Researcher: The target is a DUF3887 domain-containing protein from Prevotellaceae, possibly a single domain of it: MKKISIKDILKGVVAVIAAATLSSCGEKTQSEKVIKDFIETYSIHKDYSNINFSKIDSTFYLKQKDIAKMLENKAIKQIYNSNYKFPAYKDGDKLIFIKVDYVAADGKKHTQTFYLDKDIKTVVAVKEN

The starting design is a helical minibinder of 89 residues: SNEKEEIIILIIIIKILLIILSSEINEEKAMLAKDKARFKKVKKGDPKSSETKGLEIQIRDKATKLDRLIRDYKILERYLRILKEMLKN

Predicted starting complex, target first:
């Protein structure tokens, strides 16, 4: 039976930690920044507390009409400033999405799903609930 | 005793990592299952669509990540058993 040393175990543990760190850090952090900046710039509330972000995921299955329906929602229209022009979306484009929970300045809790472009630069849509 | 202290510290770290990996594995399984269900539907409708091709790549990538997470979990379980045996000496 091969003997494994404490140093061998430490190297294995470090490798596991490094792999986990490298695979998840940048895209989620960038998504959170884009979303926070969007809420602070375009939301009528401007301010929030207890903000929490889900795990980041992606989709190819939204259609232009799904995006349009999200953006026609009364709550979304009321919360977000009409000065923002949502970018054009083509059916089957990859979108990055993340669910966000926060408490707005009026004390109300909101759960919204943000859809970002594949480069995580622009908010393409916001879904209430 | 100083070596035993190092072993105990590693055991604690490994136990924490196993909890984290278990959570990651469960989440990845759930996301993979949703992608597979969606893929099955869209492939039947339009097997050459960009959505079908994108989901195929995404499913492969998530399955690969899940395999890595499970492998790392099993490696850490083995290390935990070895470290506990070392403490008995």
């Amino acid at each position: 039976m091969k003997k494994i040393s404490i140093k061998d175990i430490l190297k294995g543990v470090v490798a596991v930690i490094a792999a986990a760190t490298l695979s998840s850090c940048g895209e989620k952090t960038q998504s959170e920044k884009v979303i926070k900046d969007f809420i602070e710039t375009y939301s009528i509330h401007k301010d929030y507390s207890n903000i929490n972000f889900s795990k980041i995921d992606s989709t190819f299955y939204l259609k232009q009409k799904d995006i349009a329906k999200m953006l026609e929602n009364k709550a979304i229209k009321q919360i977000y400033n009409s000065n923002y022009k949502f970018p054009a979306y083509k059916d089957g484009d990859k979108l990055i999405f993340i669910k966000v929970d926060y408490v707005a300045a009026d004390g109300k809790k909101h759960t919204q799903t943000f859809y970002l472009d594949k480069d995580i630069k622009t908010v393409v849509a916001v879904k209430e609930n | 005793s100083n070596e035993k202290e190092e072993i105990i510290i590693l055991i604690i770290i490994i136990k924490i990592l196993l909890i984290i990996l278990s959570s990651e594995i469960n989440e990845e399984k759930a996301m993979l299952a949703k992608d597979k269900a969606r893929f099955k539907k869209v492939k039947k409708g339009d097997p050459k669509s960009s959505e079908t091709k994108g989901l195929e790549i995404q499913i492969r990538d998530k399955a690969t990540k899940l395999d890595r997470l499970i492998r790392d979990y099993k490696i850490l379980e083995r290390y935990l058993r070895i470290l506990k045996e070392m403490l008995k000496n």

Where does it sit?

Modeller: Its two helices lie along a greasy target stretch from I6 to I17 and reach a patch from K55 to Y61, which mixes charged and aromatic side chains. All structures and binding effects here are model predictions, not experimental findings.

Researcher: Binder E24, in the first helix, forms a salt bridge with target K55. What does E24M do?

Modeller: It comes out level with the starting design in the prediction. The methionine rests against target A20, while binder M31 and K65 move away from target K55. A hydrophobic contact may offset the lost charge pair.

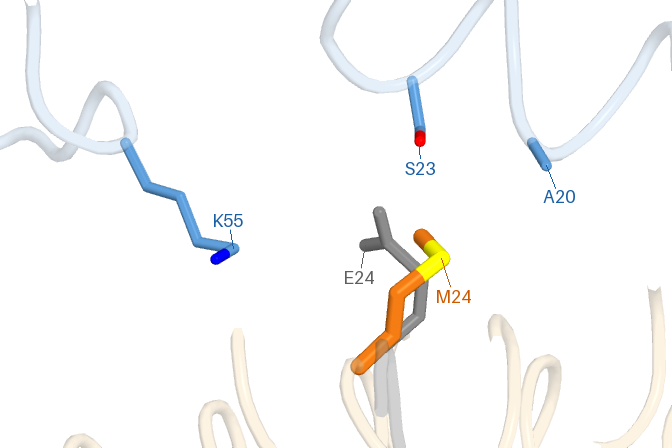
E24M with target A20, S23 and K55; in close-ups, the old side chain is gray, the new one orange and target residues blue. Here and below, any dashes link polar atoms that lie close in one sampled model; the text counts only contacts that most of the models share.

Researcher: In the second helix, binder G54 grazes target F60, and binder M86 lies against target I6. What about G54V with M86F?

Modeller: The pair comes out behind in the prediction. The binder cannot be placed reliably, so the contacts offer no explanation, and neither substitution can be singled out.

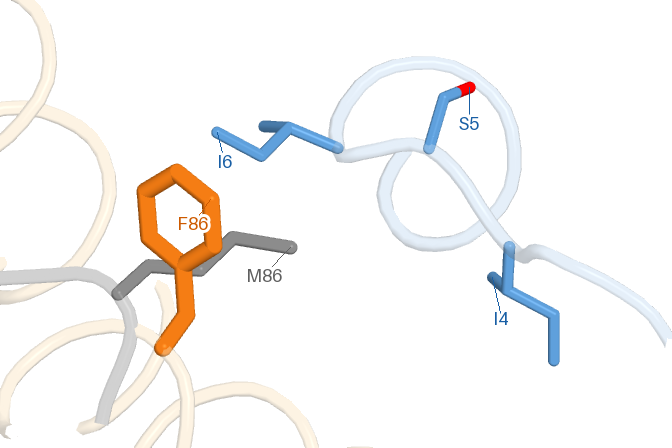
M86F with target I4, S5 and I6.

Researcher: And E24A, which shortens the binder side chain paired with target K55?

Modeller: The prediction is level again. Alanine makes no lasting contact, binder M31 leaves target K55 and D57, and binder E51 leaves target F60. Since methionine and alanine both serve, the salt bridge appears dispensable.

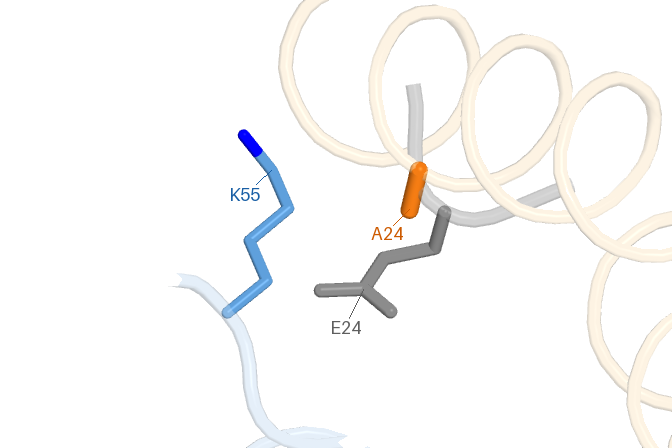
E24A with target K55.

Researcher: Binder I57, in the second helix, has no consistent partner on the target. How does I57M fare?

Modeller: It comes out ahead in the prediction and becomes the current lead. The methionine meets target F60, probably because its longer, unbranched chain can reach the ring. Binder L55 now touches target Y61, while binder Q58 touches target T59 and hydrogen-bonds to the F60 backbone. Binder E24 loses its salt bridge and R38 leaves target Y61, but binder D35 also escapes the like charge of target D57.

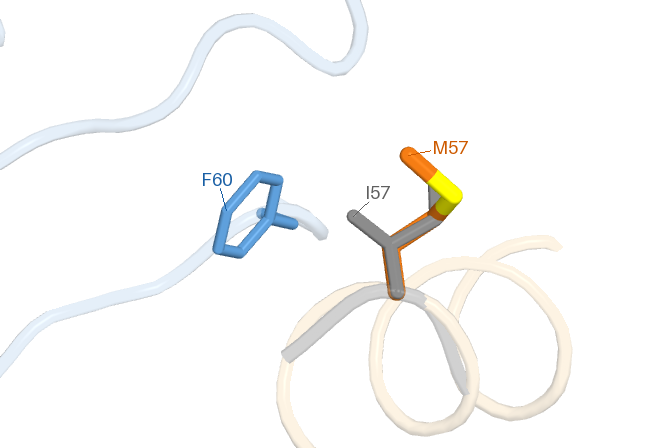
I57M with target F60, the old binder laid onto the new pose.

Researcher: A helical turn along, binder D61 touches target F60 and forms a salt bridge with target K94. What happens with D61T?

Modeller: In the prediction it comes out behind the current lead. Threonine holds neither partner. It is neutral and branches close to the backbone, so charge or shape could be responsible.

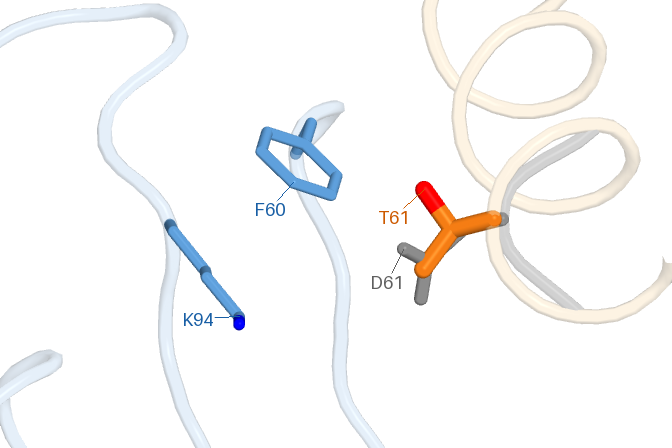
D61T with target F60 and K94.

Researcher: Binder E51, earlier in that helix, leans on target Y61. What about E51L?

Modeller: That leaves the prediction about where it was. Leucine leans on the same ring, suggesting that the contact needs only the side chain's carbon portion. Binder R38, S50 and Q58 gain hydrogen bonds to target Y61, K63 and T59 respectively, without a net benefit.

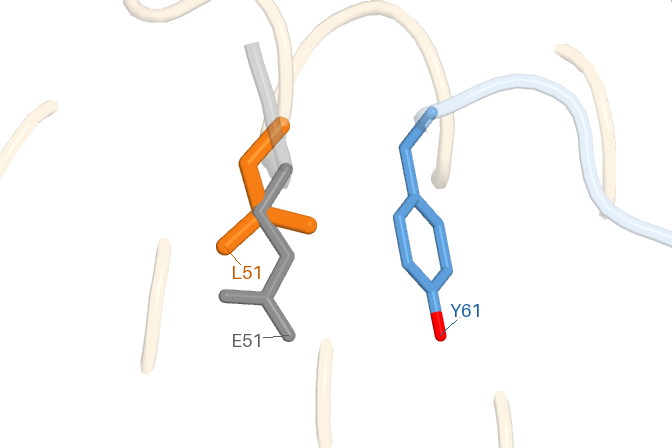
E51L with target Y61.

Researcher: In the current lead, binder E24 hydrogen-bonds to target S23, and binder M86 still touches target I6. Suppose E24N and M86N go in together?

Modeller: That design comes out behind in the prediction. Binder N24 only brushes target S24 and binder N86 finds no regular partner, although binder R78 picks up target I4. Losing a hydrophobic contact at 86 is a plausible cost, but the substitutions are not separated.

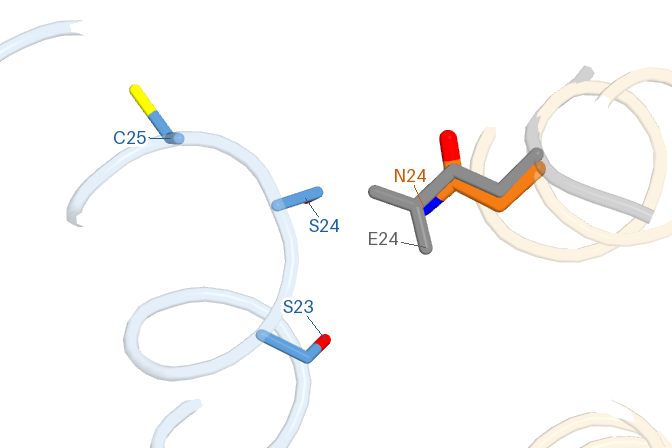
E24N with target S23, S24 and C25.

Researcher: Binder K65, midway along the second helix, skims target S23, S24 and E27. What does K65R change?

Modeller: It finishes level with the current lead in the prediction. Arginine forms a salt bridge with target E27 but also approaches the positive target K94. Attraction and repulsion may cancel.

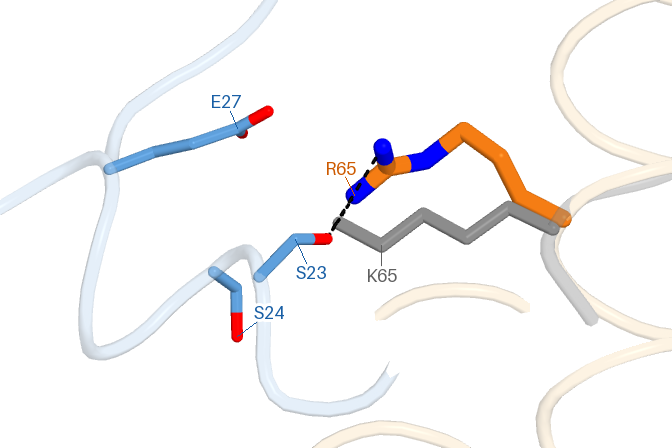
K65R with target S23, S24 and E27.

Researcher: The binder's own E27, in the first helix, now has no stable contact. What if E27Q accompanies K65R?

Modeller: The predicted result is again a tie. Binder Q27 just reaches target S24, and binder R65 sits between the same opposing charges. The charge at binder position 27 seems to matter little here.

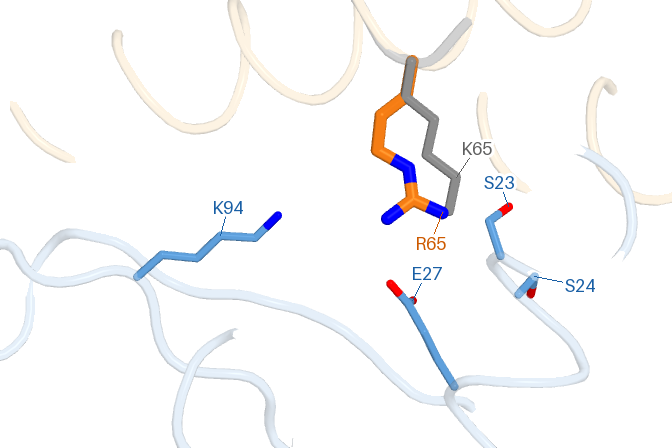
K65R with target S23, S24, E27 and K94.

Researcher: Back to binder D61, beside target F60 and K94. How about D61Q?

Modeller: Glutamine comes out behind in the prediction. It keeps the F60 contact but has no salt bridge to K94. Threonine also lacked that bridge, so the negative charge is the likeliest thing missing from both.

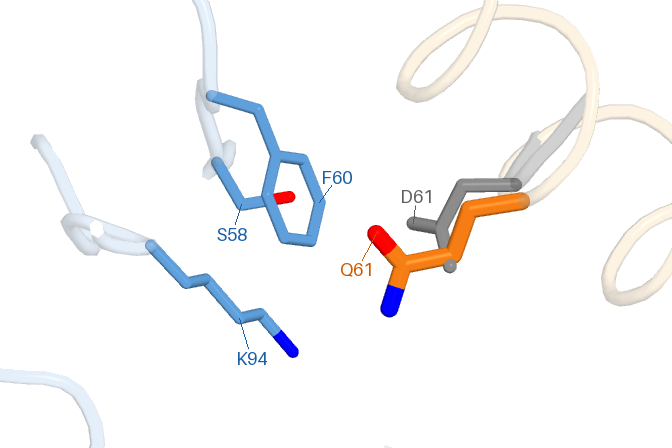
D61Q with target S58, F60 and K94.

Researcher: Near the end of the second helix, binder L83 sits against target I9. What follows from L83F?

Modeller: This design comes out ahead in the prediction and takes over as the current lead. The pose shifts, with the phenylalanine against target L10. Binder E6 gains salt bridges to target K7 and K11, and binder L10 meets target K11. Meanwhile, binder E3 and I7 leave target I6, and binder I14 leaves target V13. The larger ring seems to favor a different face of the target helix, so the gain may come from the whole rearrangement.

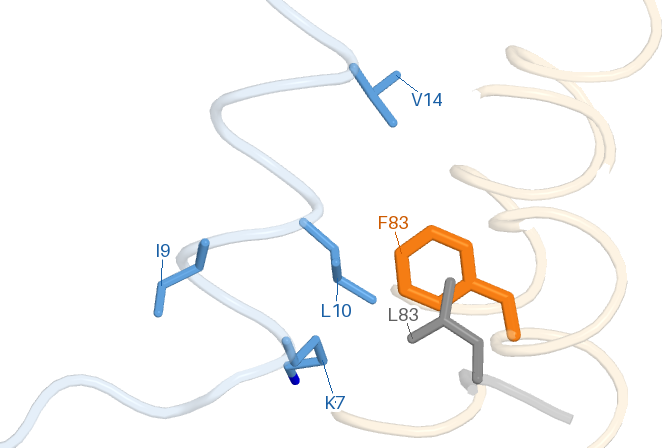
L83F with target K7, I9, L10 and V14.

Researcher: At the start of the first helix, binder E3 now pairs with target K7, and binder E6 with target K7 and K11. What about E3A plus E6Q?

Modeller: Together they come out far behind in the prediction. Neither new residue keeps hold of the target, and binder I82 loses target L10. The acids probably anchor this end against the lysines, though this design cannot divide the loss between them.

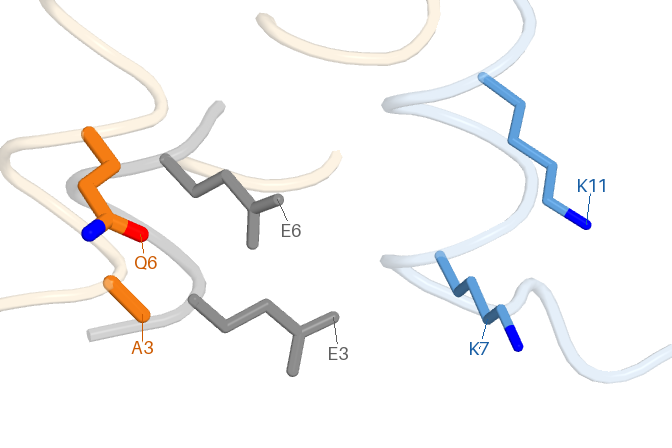
E6Q and E3A with target K7 and K11.

Researcher: Binder E24 now hydrogen-bonds to target S24, while binder M31, further along the first helix, touches target D57. How do E24Q and M31K fare together?

Modeller: The prediction has them coming out ahead, and both are carried into the current lead. Binder Q24 hydrogen-bonds to the backbone of target T21. Binder K31 keeps the D57 contact and adds a hydrogen bond to the backbone of target I56. Both new side chains can donate to backbone carbonyls, which may explain the gain, but neither is assessed alone.

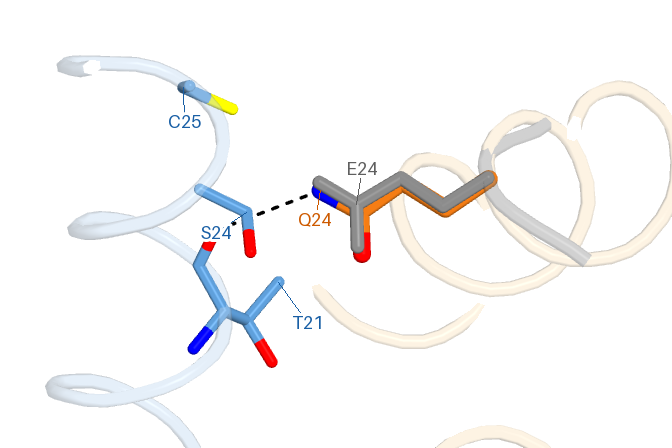
E24Q with target T21, S24 and C25.

Researcher: Binder L10, in the first helix, lies along target K11. What does L10V do?

Modeller: It comes out even in the prediction. Valine still touches K11. Binder F83 and M86 gain contacts with target K11 and K7 respectively, while binder Y79 loses target V14. A smaller hydrophobic residue appears sufficient.

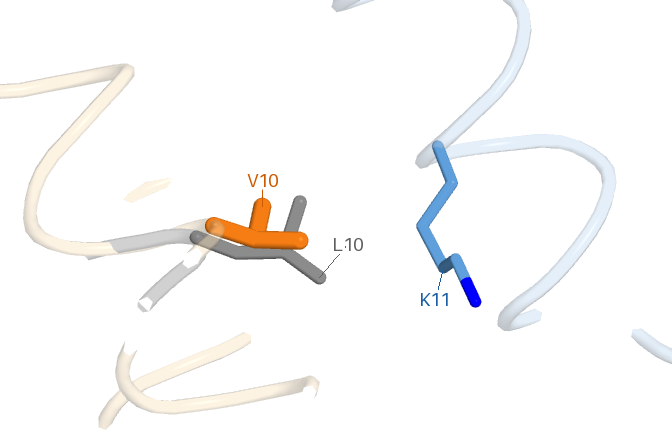
L10V with target K11.

Researcher: And E6L by itself, at the binder position that bridges target K7 and K11?

Modeller: It comes out far behind the current lead in the prediction. Leucine only grazes target I9, and the pose shifts. Binder E3 loses its salt bridge, and binder L10 and I14 leave target K11 and V14. Instead, binder E3 and I7 meet target I4, and binder L10 meets target V13. Both designs lacking E6 suffer heavily, suggesting that its charge holds the helices in register.

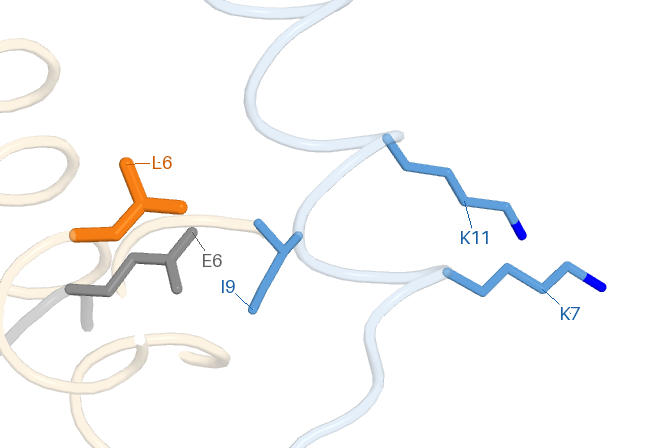
E6L with target K7, I9 and K11.

Researcher: Binder D72, in the second helix, rests against target I17. What about D72S?

Modeller: In the prediction, serine comes out behind. It still touches I17, so the contacts do not explain the loss.

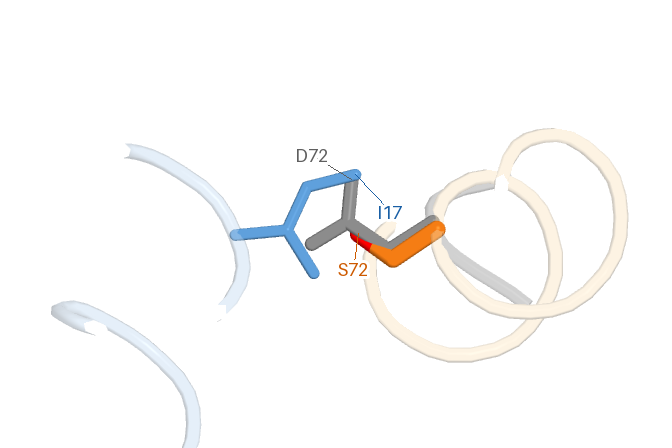
D72S with target I17.

Researcher: Binder M86 now makes only glancing contact with target L10. How does M86W compare?

Modeller: The two are level in the prediction. Tryptophan spreads across target I6, K7 and L10, so there is room for a large ring, but extra contact at this edge seems to add little.

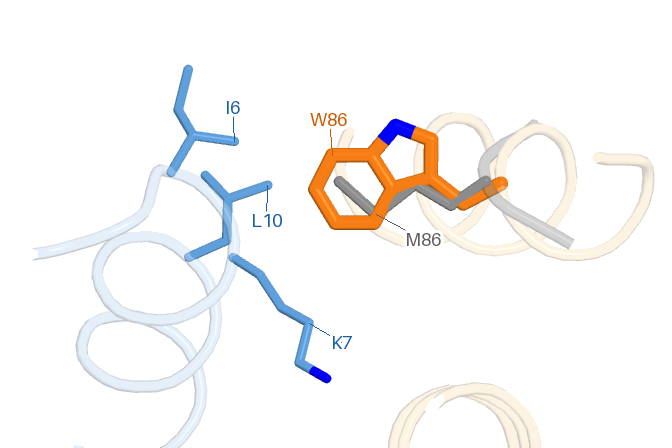
M86W with target I6, K7 and L10.

Researcher: Which design is best overall?

Modeller: The one carrying I57M, L83F, E24Q and M31K. It comes out far ahead of the start in the prediction, with a confidently modelled interface. Its sequence is: SNEKEEIIILIIIIKILLIILSSQINEEKAKLAKDKARFKKVKKGDPKSSETKGLEMQIRDKATKLDRLIRDYKILERYLRIFKEMLKN

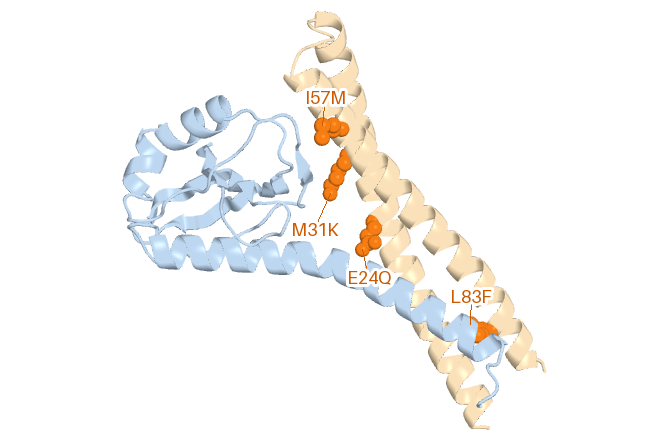
The final complex, with the target pale blue, the binder pale orange and side chains that differ from the start as orange spheres.

Researcher: So what does this target want from a binder?

Modeller: Along the target helix, the predictions favor acids facing K7 and K11, with binder E6 the best supported and E3 beside it. They also favor hydrophobic cover: binder F83, Y79 and I82 around target L10, and binder I75 and L76 around target I17, where binder aspartate 72 is preferred to serine.

At the other patch, they favor a flexible hydrophobic side chain at binder 57 against target F60, and an acid at binder 61 for target K94. Binder Q58 hydrogen-bonds along target S58 to F60, and binder K62 pairs with target D57, though neither is varied. Hydrogen-bond donors at binder 24 and 31 are favored as a pair.

Binder positions 10, 27, 51 and 65 tolerate the substitutions tried, and 86 accepts tryptophan. The predictions argue against neutralizing binder E6 or D61, shrinking D72 to serine, and the pairings G54V with M86F and E24N with M86N.